Target, a MarR family transcriptional regulator from Microbacteriaceae (possibly one domain of it): MSQNAVVDATRATTISQILVEVVSASNRLTRVAARRTPDAESPALLRTLSVLLTSGPMRLGALADESRVSQPTMTKLVRTLVEREWVRRIADTEDARAWQIAVTKKGERAIEDWRETIGAALLPVFSDLSADEADTLARAAAILHSRIAREIAPEASAASSSSELVDAR
Starting minibinder, 74 residues: GDELKEELQEEIDEILDEFAGFLNEEQYLELRENLEALAEEFYEEFKDSDDEDLVEEFRKILESFTSIFFIFNR

The two are predicted to dock like this:
Amino acid sequence: MSQNAVVDATRATTISQILVEVVSASNRLTRVAARRTPDAESPALLRTLSVLLTSGPMRLGALADESRVSQPTMTKLVRTLVEREWVRRIADTEDARAWQIAVTKKGERAIEDWRETIGAALLPVFSDLSADEADTLARAAAILHSRIAREIAPEASAASSSSELVDAR
Amino acid sequence: GDELKEELQEEIDEILDEFAGFLNEEQYLELRENLEALAEEFYEEFKDSDDEDLVEEFRKILESFTSIFFIFNR
């Protein structure tokens, strides 16, 4: 048995164990955050904003479909979002008589403000970290974001030699 | 006691019913598992408390978790 094969199998097991712990810790951290932020915005409104920020402007019917809710429910949510000026209607690039729903700068700020609220609520748990510990967390987060970004856009990460089989993602 | 556990579960069921339409099966199970973990943690902290606002306080925590879940997990 080769030494590289033994090392590779041991390393794969160790990484697997670390990832399980990261998932577990992430879930528990989210629960701690929730306990510290009981005045959160409506989950339905925030999810709708998040879908639009991730996927870009879309018609109400497509937004309802992507959000997995009925059109009447989405109509009500969009009405509220328009009243808060978090979204606006814009002309559809393919049909100027149709409207798409787009997030405004105010809507983007609402999401950013909520994220900042979560960070502030968690800070007391972590305020006594050493500089080295804070660095370690920052590097861990960067690694996770990078690897998850590859998974979300597999064409970009697989494109080095065989890009021709797959297109626009 | 046991009455608190039942009240906490009722709040979880209400949240899941309210947001079930937003979720595929995997997301639903993931949300439910986390909300149940919240209830267990809350129960262990407050099972000997006589605070009359516990259920309302728990509901706010569930809504906050669900908001975070929607922002960071999808």

Everything below about structures and binding was computed; none of it was measured at the bench. Each design was built on the incumbent, meaning the best design so far.

The target site is a helical surface with a loop beside it. N27, T30, R31, A34 and R35 lie along one helix, T37 to S42 form the loop, P43 to R47 begin the next helix, and W114, R115 and I118 come from a helix late in the chain. It mixes greasy patches with exposed arginines. The binder covered it with three helices. Helix 3 did most of the work, with I61, F65, I68, F70 and I71 on nonpolar surface and S64 and S67 hydrogen bonding near the loop. Helix 2 set E41 and E45 against R31 and R35, and helix 1 put F19 and F22 near P43 and A44.

The first design was F19D/S67Y. F19, on helix 1, packed on the target's P43 and A44. S67, on helix 3, hydrogen bonded to the backbone of the target's E41 and packed on P43 and W114. The F19D/S67Y substitution was predicted to reduce affinity for the target by a wide margin, so the incumbent stayed. The model settled on no clear pose, so there were no new contacts to read. A likely factor is the acid replacing a ring on nonpolar surface, though the bulkier residue 67 could equally be to blame.

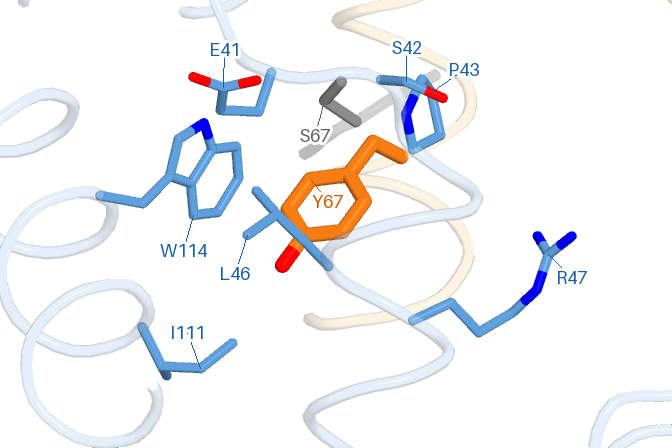
Close-up of S67Y near the target's E41, P43 and W114, with the old side chain gray, the new one orange and the target's residues blue. The close-ups each come from a single predicted structure, whose polar contacts are dashed; the discussion ignores those that don't recur across predictions.

Next came I68V/F70Q, both on helix 3. I68 was buried among T30, A33, A34, W114 and I118, while F70 packed on P43 and R47. As long as I68V/F70Q was included, the binder was predicted to underperform the incumbent badly. No trustworthy pose came out. One mutation trims a buried side chain and the other swaps a ring for a polar amide, so lost nonpolar contact is a fair guess, without saying which mattered more.

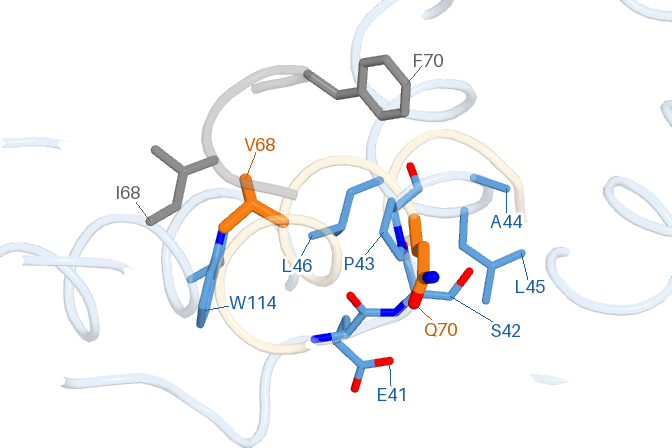
Close-up of I68V and F70Q laid onto the earlier design's pose, with the target's P43, A44, L46 and W114.

Then E57L/F65Q, again on helix 3. E57 had no steady target contact; F65 packed on T30, R31 and A34. Change: E57L/F65Q. Predicted effect on the binder's hold on the target: much looser. The placement was too uncertain to give contacts. Losing the aromatic ring at 65 probably hurt, but E57L was never tested apart from it.

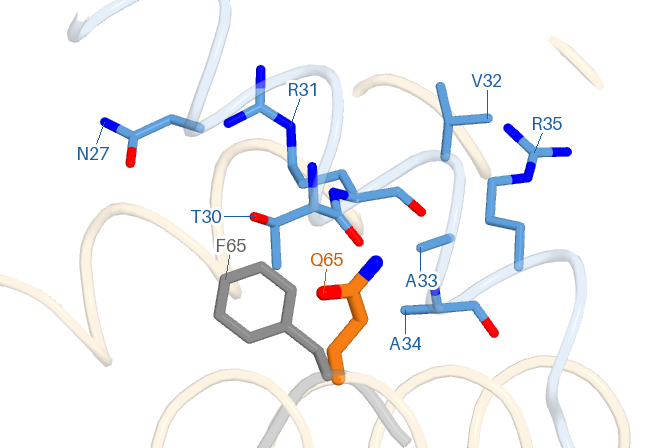
Close-up of F65Q laid onto the earlier design's pose, with the target's T30, R31 and A34.

F42D/S67W paired helix 2 with helix 3. F42 only grazed the target's R35, and S67 still had its hydrogen bond to the E41 backbone and its packing on P43 and W114. When F42D/S67W went into the binder, predicted affinity for the target fell sharply. Again no dependable pose emerged. Tryptophan is far larger than serine, so crowding is plausible, but the pair can't be separated.

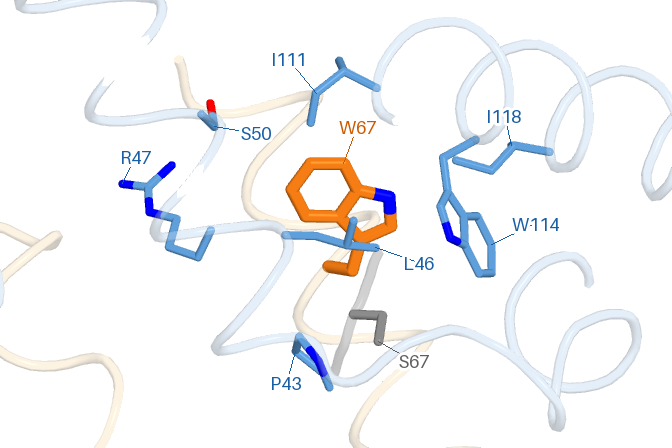
Close-up of S67W with the target's P43, L46, R47 and W114.

F46Q was a single mutation on helix 2, where F46 made only light contact with the target's R35. The F46Q substitution was predicted to be neutral with respect to affinity for the target, and the incumbent stayed. Q46 had no steady target contact, while the backbone of the binder's L23 picked up a hydrogen bond to the target's R68. With so little contact to lose, a small effect makes sense.

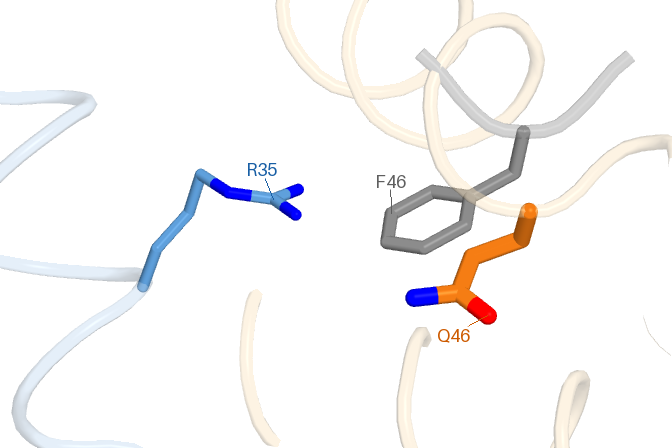
Close-up of F46Q with the target's R35.

E30Y/F70Y followed. E30, on helix 2, sat at the fringe near N27, and F70 packed on P43 and R47. As long as E30Y/F70Y was included, the binder was expected to underperform the incumbent, plainly though not drastically. Y30 did gain packing and a hydrogen bond on N27, but Y70 kept only R47. F19 also lost P43, and F22 lost A44 and V69. The new polar contact apparently didn't pay for the lost nonpolar ones.

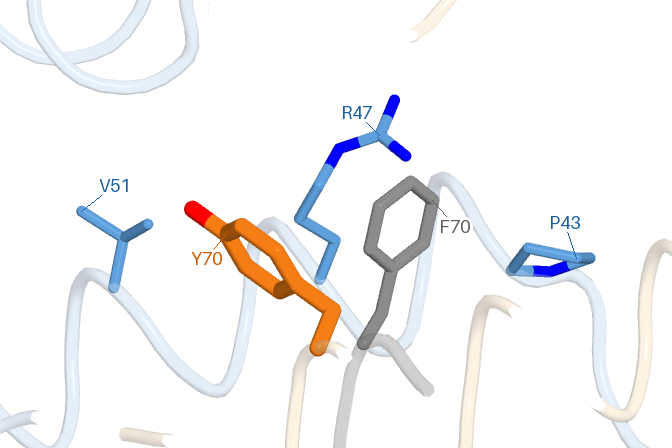
Close-up of F70Y with the target's P43, R47 and V51.

F19Y/T66R/I68N touched two helices. F19 packed on P43 and A44, T66 on P43, and I68 on the T30, A33, A34, W114 and I118 pocket. Change: F19Y/T66R/I68N. Predicted effect on the binder's hold on the target: far looser. The model offered no usable pose. A polar asparagine in that greasy pocket is a natural suspect, but the design doesn't isolate it.

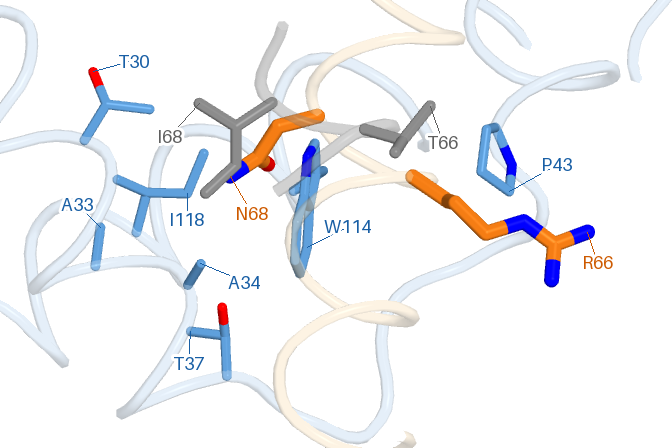
Close-up of T66R and I68N laid onto the earlier design's pose, with the target's T30, A34, P43, W114 and I118.

R74P changed the binder's last residue, in a loop, where R74 lightly brushed R47 and S50. When R74P went into the binder, predicted affinity for the target rose, a plain gain, and this became the incumbent. P74 had no steady target contact, so the contacts don't explain the improvement. At most, the arginine wasn't needed there, beside another positive charge on R47.

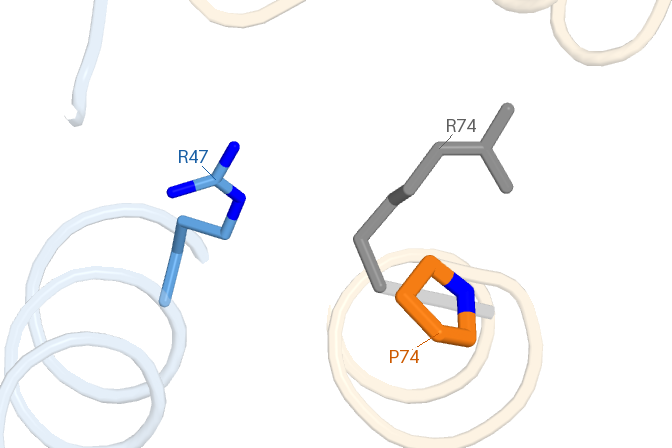
Close-up of R74P with the target's R47.

With R74P carried forward, F70R/I71K was tried on helix 3. F70 packed on P43 and R47, and I71 on L46 and W114. The F70R/I71K substitution was predicted to reduce affinity for the target severely. No clear pose survived. Two positive charges replaced two nonpolar side chains, one of them next to R47, which likely cost both greasy contact and charge compatibility.

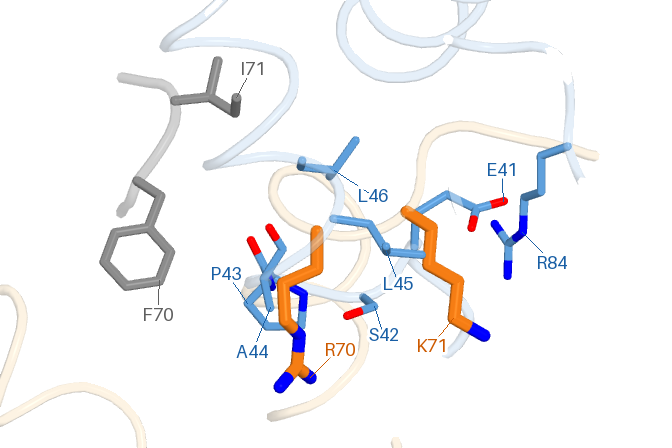
Close-up of F70R and I71K laid onto the earlier design's pose, with the target's P43, A44 and L46.

F19K/L23I/E41A was spread over more of the binder. F19 packed on P43 and A44, L23 lay in a loop lightly touching R68, and the binder's E41 formed salt bridges with R31 and R35. As long as F19K/L23I/E41A was included, the binder was predicted to fall far behind the incumbent. Its pose was unresolved. Removing an acid that faced two arginines probably hurt, as might a lysine on nonpolar surface, but the shares are unknown.

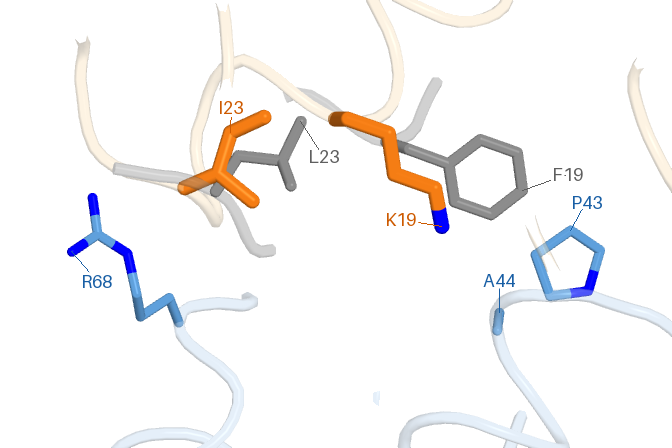
Close-up of F19K and L23I laid onto the earlier design's pose, with the target's P43, A44 and R68.

N34Q/F65Y/I71V came next. N34, on helix 2, hydrogen bonded to R31; F65 packed on T30, R31 and A34; I71 packed on L46 and W114. Change: N34Q/F65Y/I71V. Predicted effect on the binder's hold on the target: plainly tighter, making this the new incumbent. Q34 kept the R31 hydrogen bond and added packing on N27, while Y65 and V71 held the same partners as before. E63 lost P43 and S67 lost W114. The longer amide's extra reach may have helped, but the three mutations came as a set.

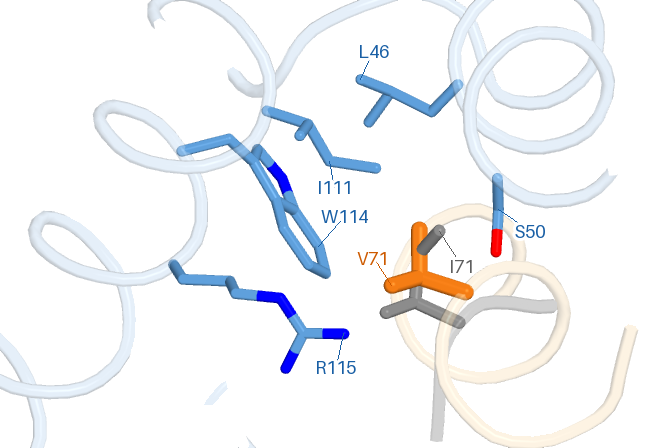
Close-up of I71V with the target's L46, I111 and W114.

S67M/F72M was built on that. S67 hydrogen bonded to the target's E41 backbone and packed on P43; F72, further along helix 3, packed on W114. When S67M/F72M went into the binder, predicted affinity for the target fell heavily. Oddly, M67 touched more: A40, E41, P43, L46 and W114. It lacked the hydrogen bond, though, and M72 had no steady contact. Losing a polar contact and an aromatic one may outweigh the added packing.

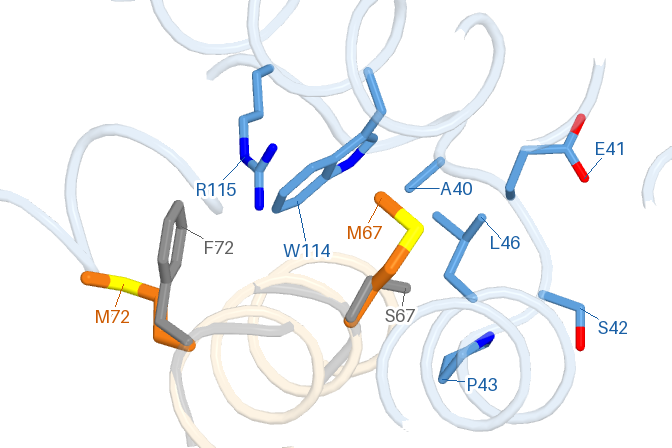
Close-up of S67M and F72M with the target's E41, P43, L46 and W114.

F19Y/E63N put tyrosine back at 19, this time with a different partner. F19 packed on P43 and A44, and E63, on helix 3, only skimmed P43. The F19Y/E63N substitution was predicted to enhance affinity for the target, a plain step up, and it took over as incumbent. Y19 kept its packing and gained a hydrogen bond to S42; N63 hydrogen bonded to the backbone of D39. K60 also gained packing and a backbone-to-backbone hydrogen bond at D39. S67 swapped its E41 backbone bond for packing on W114. Swapping the acid at 63 for a neutral amide plausibly suits a spot beside D39.

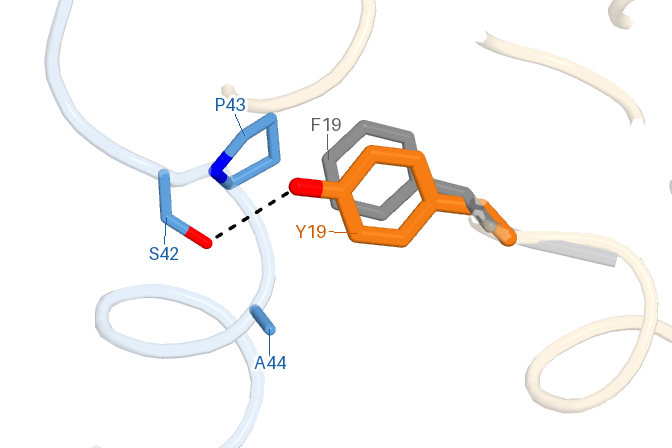
Close-up of F19Y with the target's S42, P43 and A44.

L23K was a single loop mutation, at a leucine that only lightly touched R68. As long as L23K was included, the binder was predicted to underperform the incumbent by a wide margin. No reliable pose appeared. Lysine next to an arginine suggests charge repulsion, and this time no other mutation shared the blame.

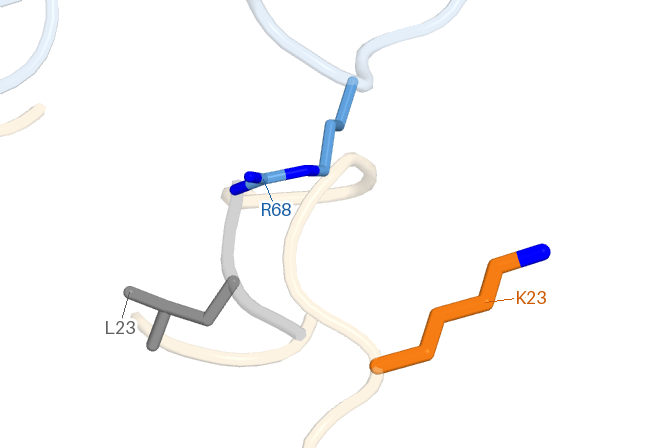
Close-up of L23K laid onto the earlier design's pose, with the target's R68.

I15V/T66L paired I15, on helix 1 with no steady target contact, with T66, which packed on P43. Change: I15V/T66L. Predicted effect on the binder's hold on the target: neither tighter nor looser, so the incumbent stayed. L66 still packed on P43. S67 regained the E41 backbone bond, its own backbone bonded to W114, and V71 reached R115, but Y19 lost S42 and K60 lost its D39 contacts. Those gains and losses may roughly cancel.

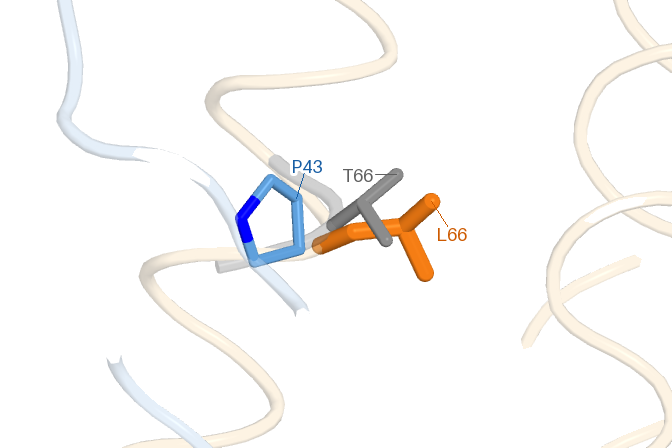
Close-up of T66L with the target's P43.

K60L/S64A/V71K was all helix 3. K60 packed on P38 and D39 and shared the backbone bond with D39; S64 packed on A34 and hydrogen bonded to T37 and its backbone; V71 packed on L46, I111 and W114. When K60L/S64A/V71K went into the binder, predicted affinity for the target dropped steeply. The model found no convincing pose. S64A removes a hydroxyl and V71K puts charge on nonpolar surface, so either could have contributed.

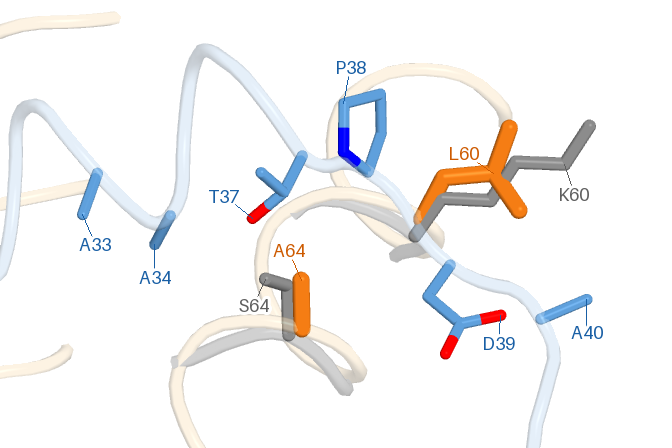
Close-up of K60L and S64A laid onto the earlier design's pose, with the target's A34, T37, P38 and D39.

I61L was a single mutation on helix 3, where I61 packed on A34 and R35. The I61L substitution was predicted to reduce affinity for the target, a plain loss. L61 packed on the same two residues. N63, S64 and S67 gained hydrogen bonds to the backbones of A40, A34 and E41, but Y19 lost S42, L38 lost R35 and K60 lost P38. The two side chains are equal in size and differ in branching, so shape may matter here.

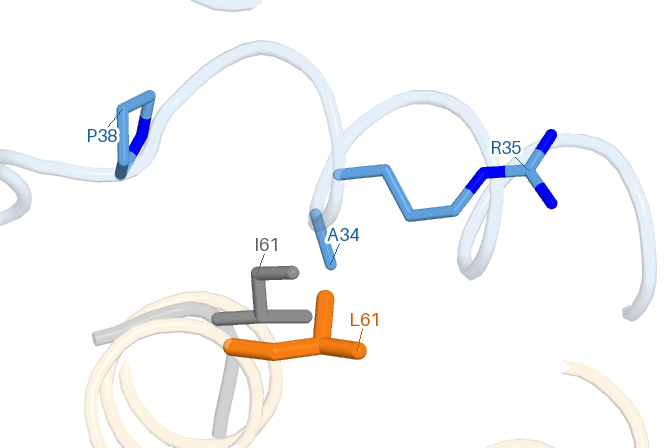
Close-up of I61L with the target's A34, R35 and P38.

G21F/L38F was the last design. G21, on helix 1, lay lightly against S67, R68 and V69 of the target, and L38, on helix 2, packed on R31 and R35. As long as G21F/L38F was included, the binder was predicted to trail the incumbent by a long way. F21 still made only light contact, and F38 traded R35 for A34. Y19 lost S42, while A37 and the binder's E41 lost packing on R31. The added bulk probably disturbed the neighbors, though which ring did it is unclear.

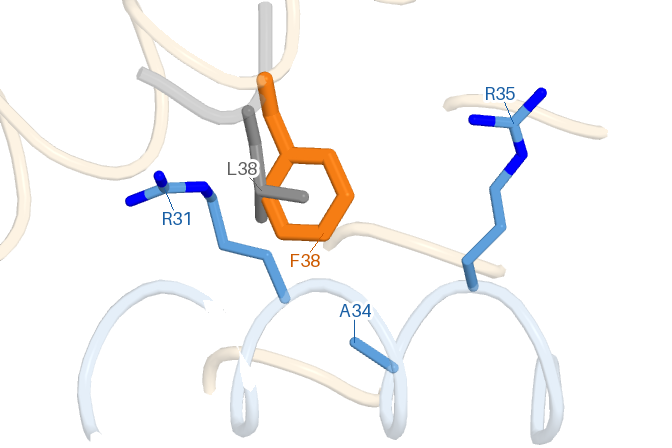
Close-up of L38F with the target's R31, A34 and R35.

That left the F19Y/E63N design as the overall best, also carrying R74P and N34Q/F65Y/I71V. It was predicted to bind far better than the start.

Final sequence: GDELKEELQEEIDEILDEYAGFLNEEQYLELREQLEALAEEFYEEFKDSDDEDLVEEFRKILNSYTSIFFVFNP

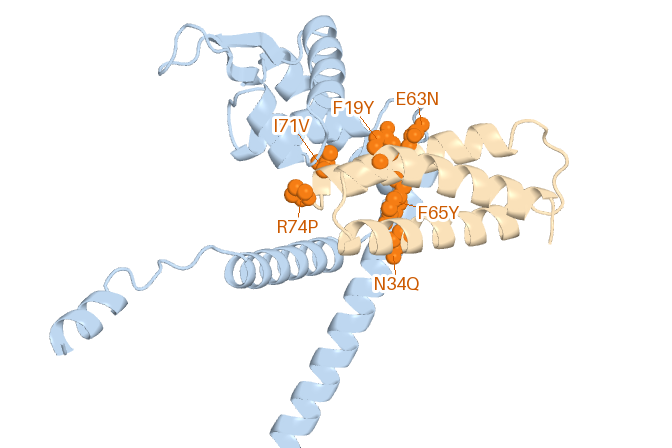
The whole final complex, with the target pale blue, the binder pale orange and the side chains that differ from the start shown as orange spheres.

So what does this target want? The predictions favor a nonpolar helix 3 face: isoleucine at 61 and 68, phenylalanine at 70, and valine or isoleucine at 71. I61L is the only one of these tested alone; the others rest on combined mutations. Position 65 wants an aromatic ring, with tyrosine acceptable, and so does 19, where tyrosine can also reach S42. Keep serine at 67, since every larger replacement sat in a losing pair, and keep S64 for T37. Position 66 seems to tolerate leucine.

Around the arginines, the modelled contacts favor an acid at 41 and an amide at 34, both facing R31, with asparagine at 63 near D39. Avoid lysine at 23, the clearest single warning here, and be wary of positive charge at 19, 70 and 71. Extra contacts alone aren't a reliable guide: M67 and Y30 both gained some in designs predicted to be weaker.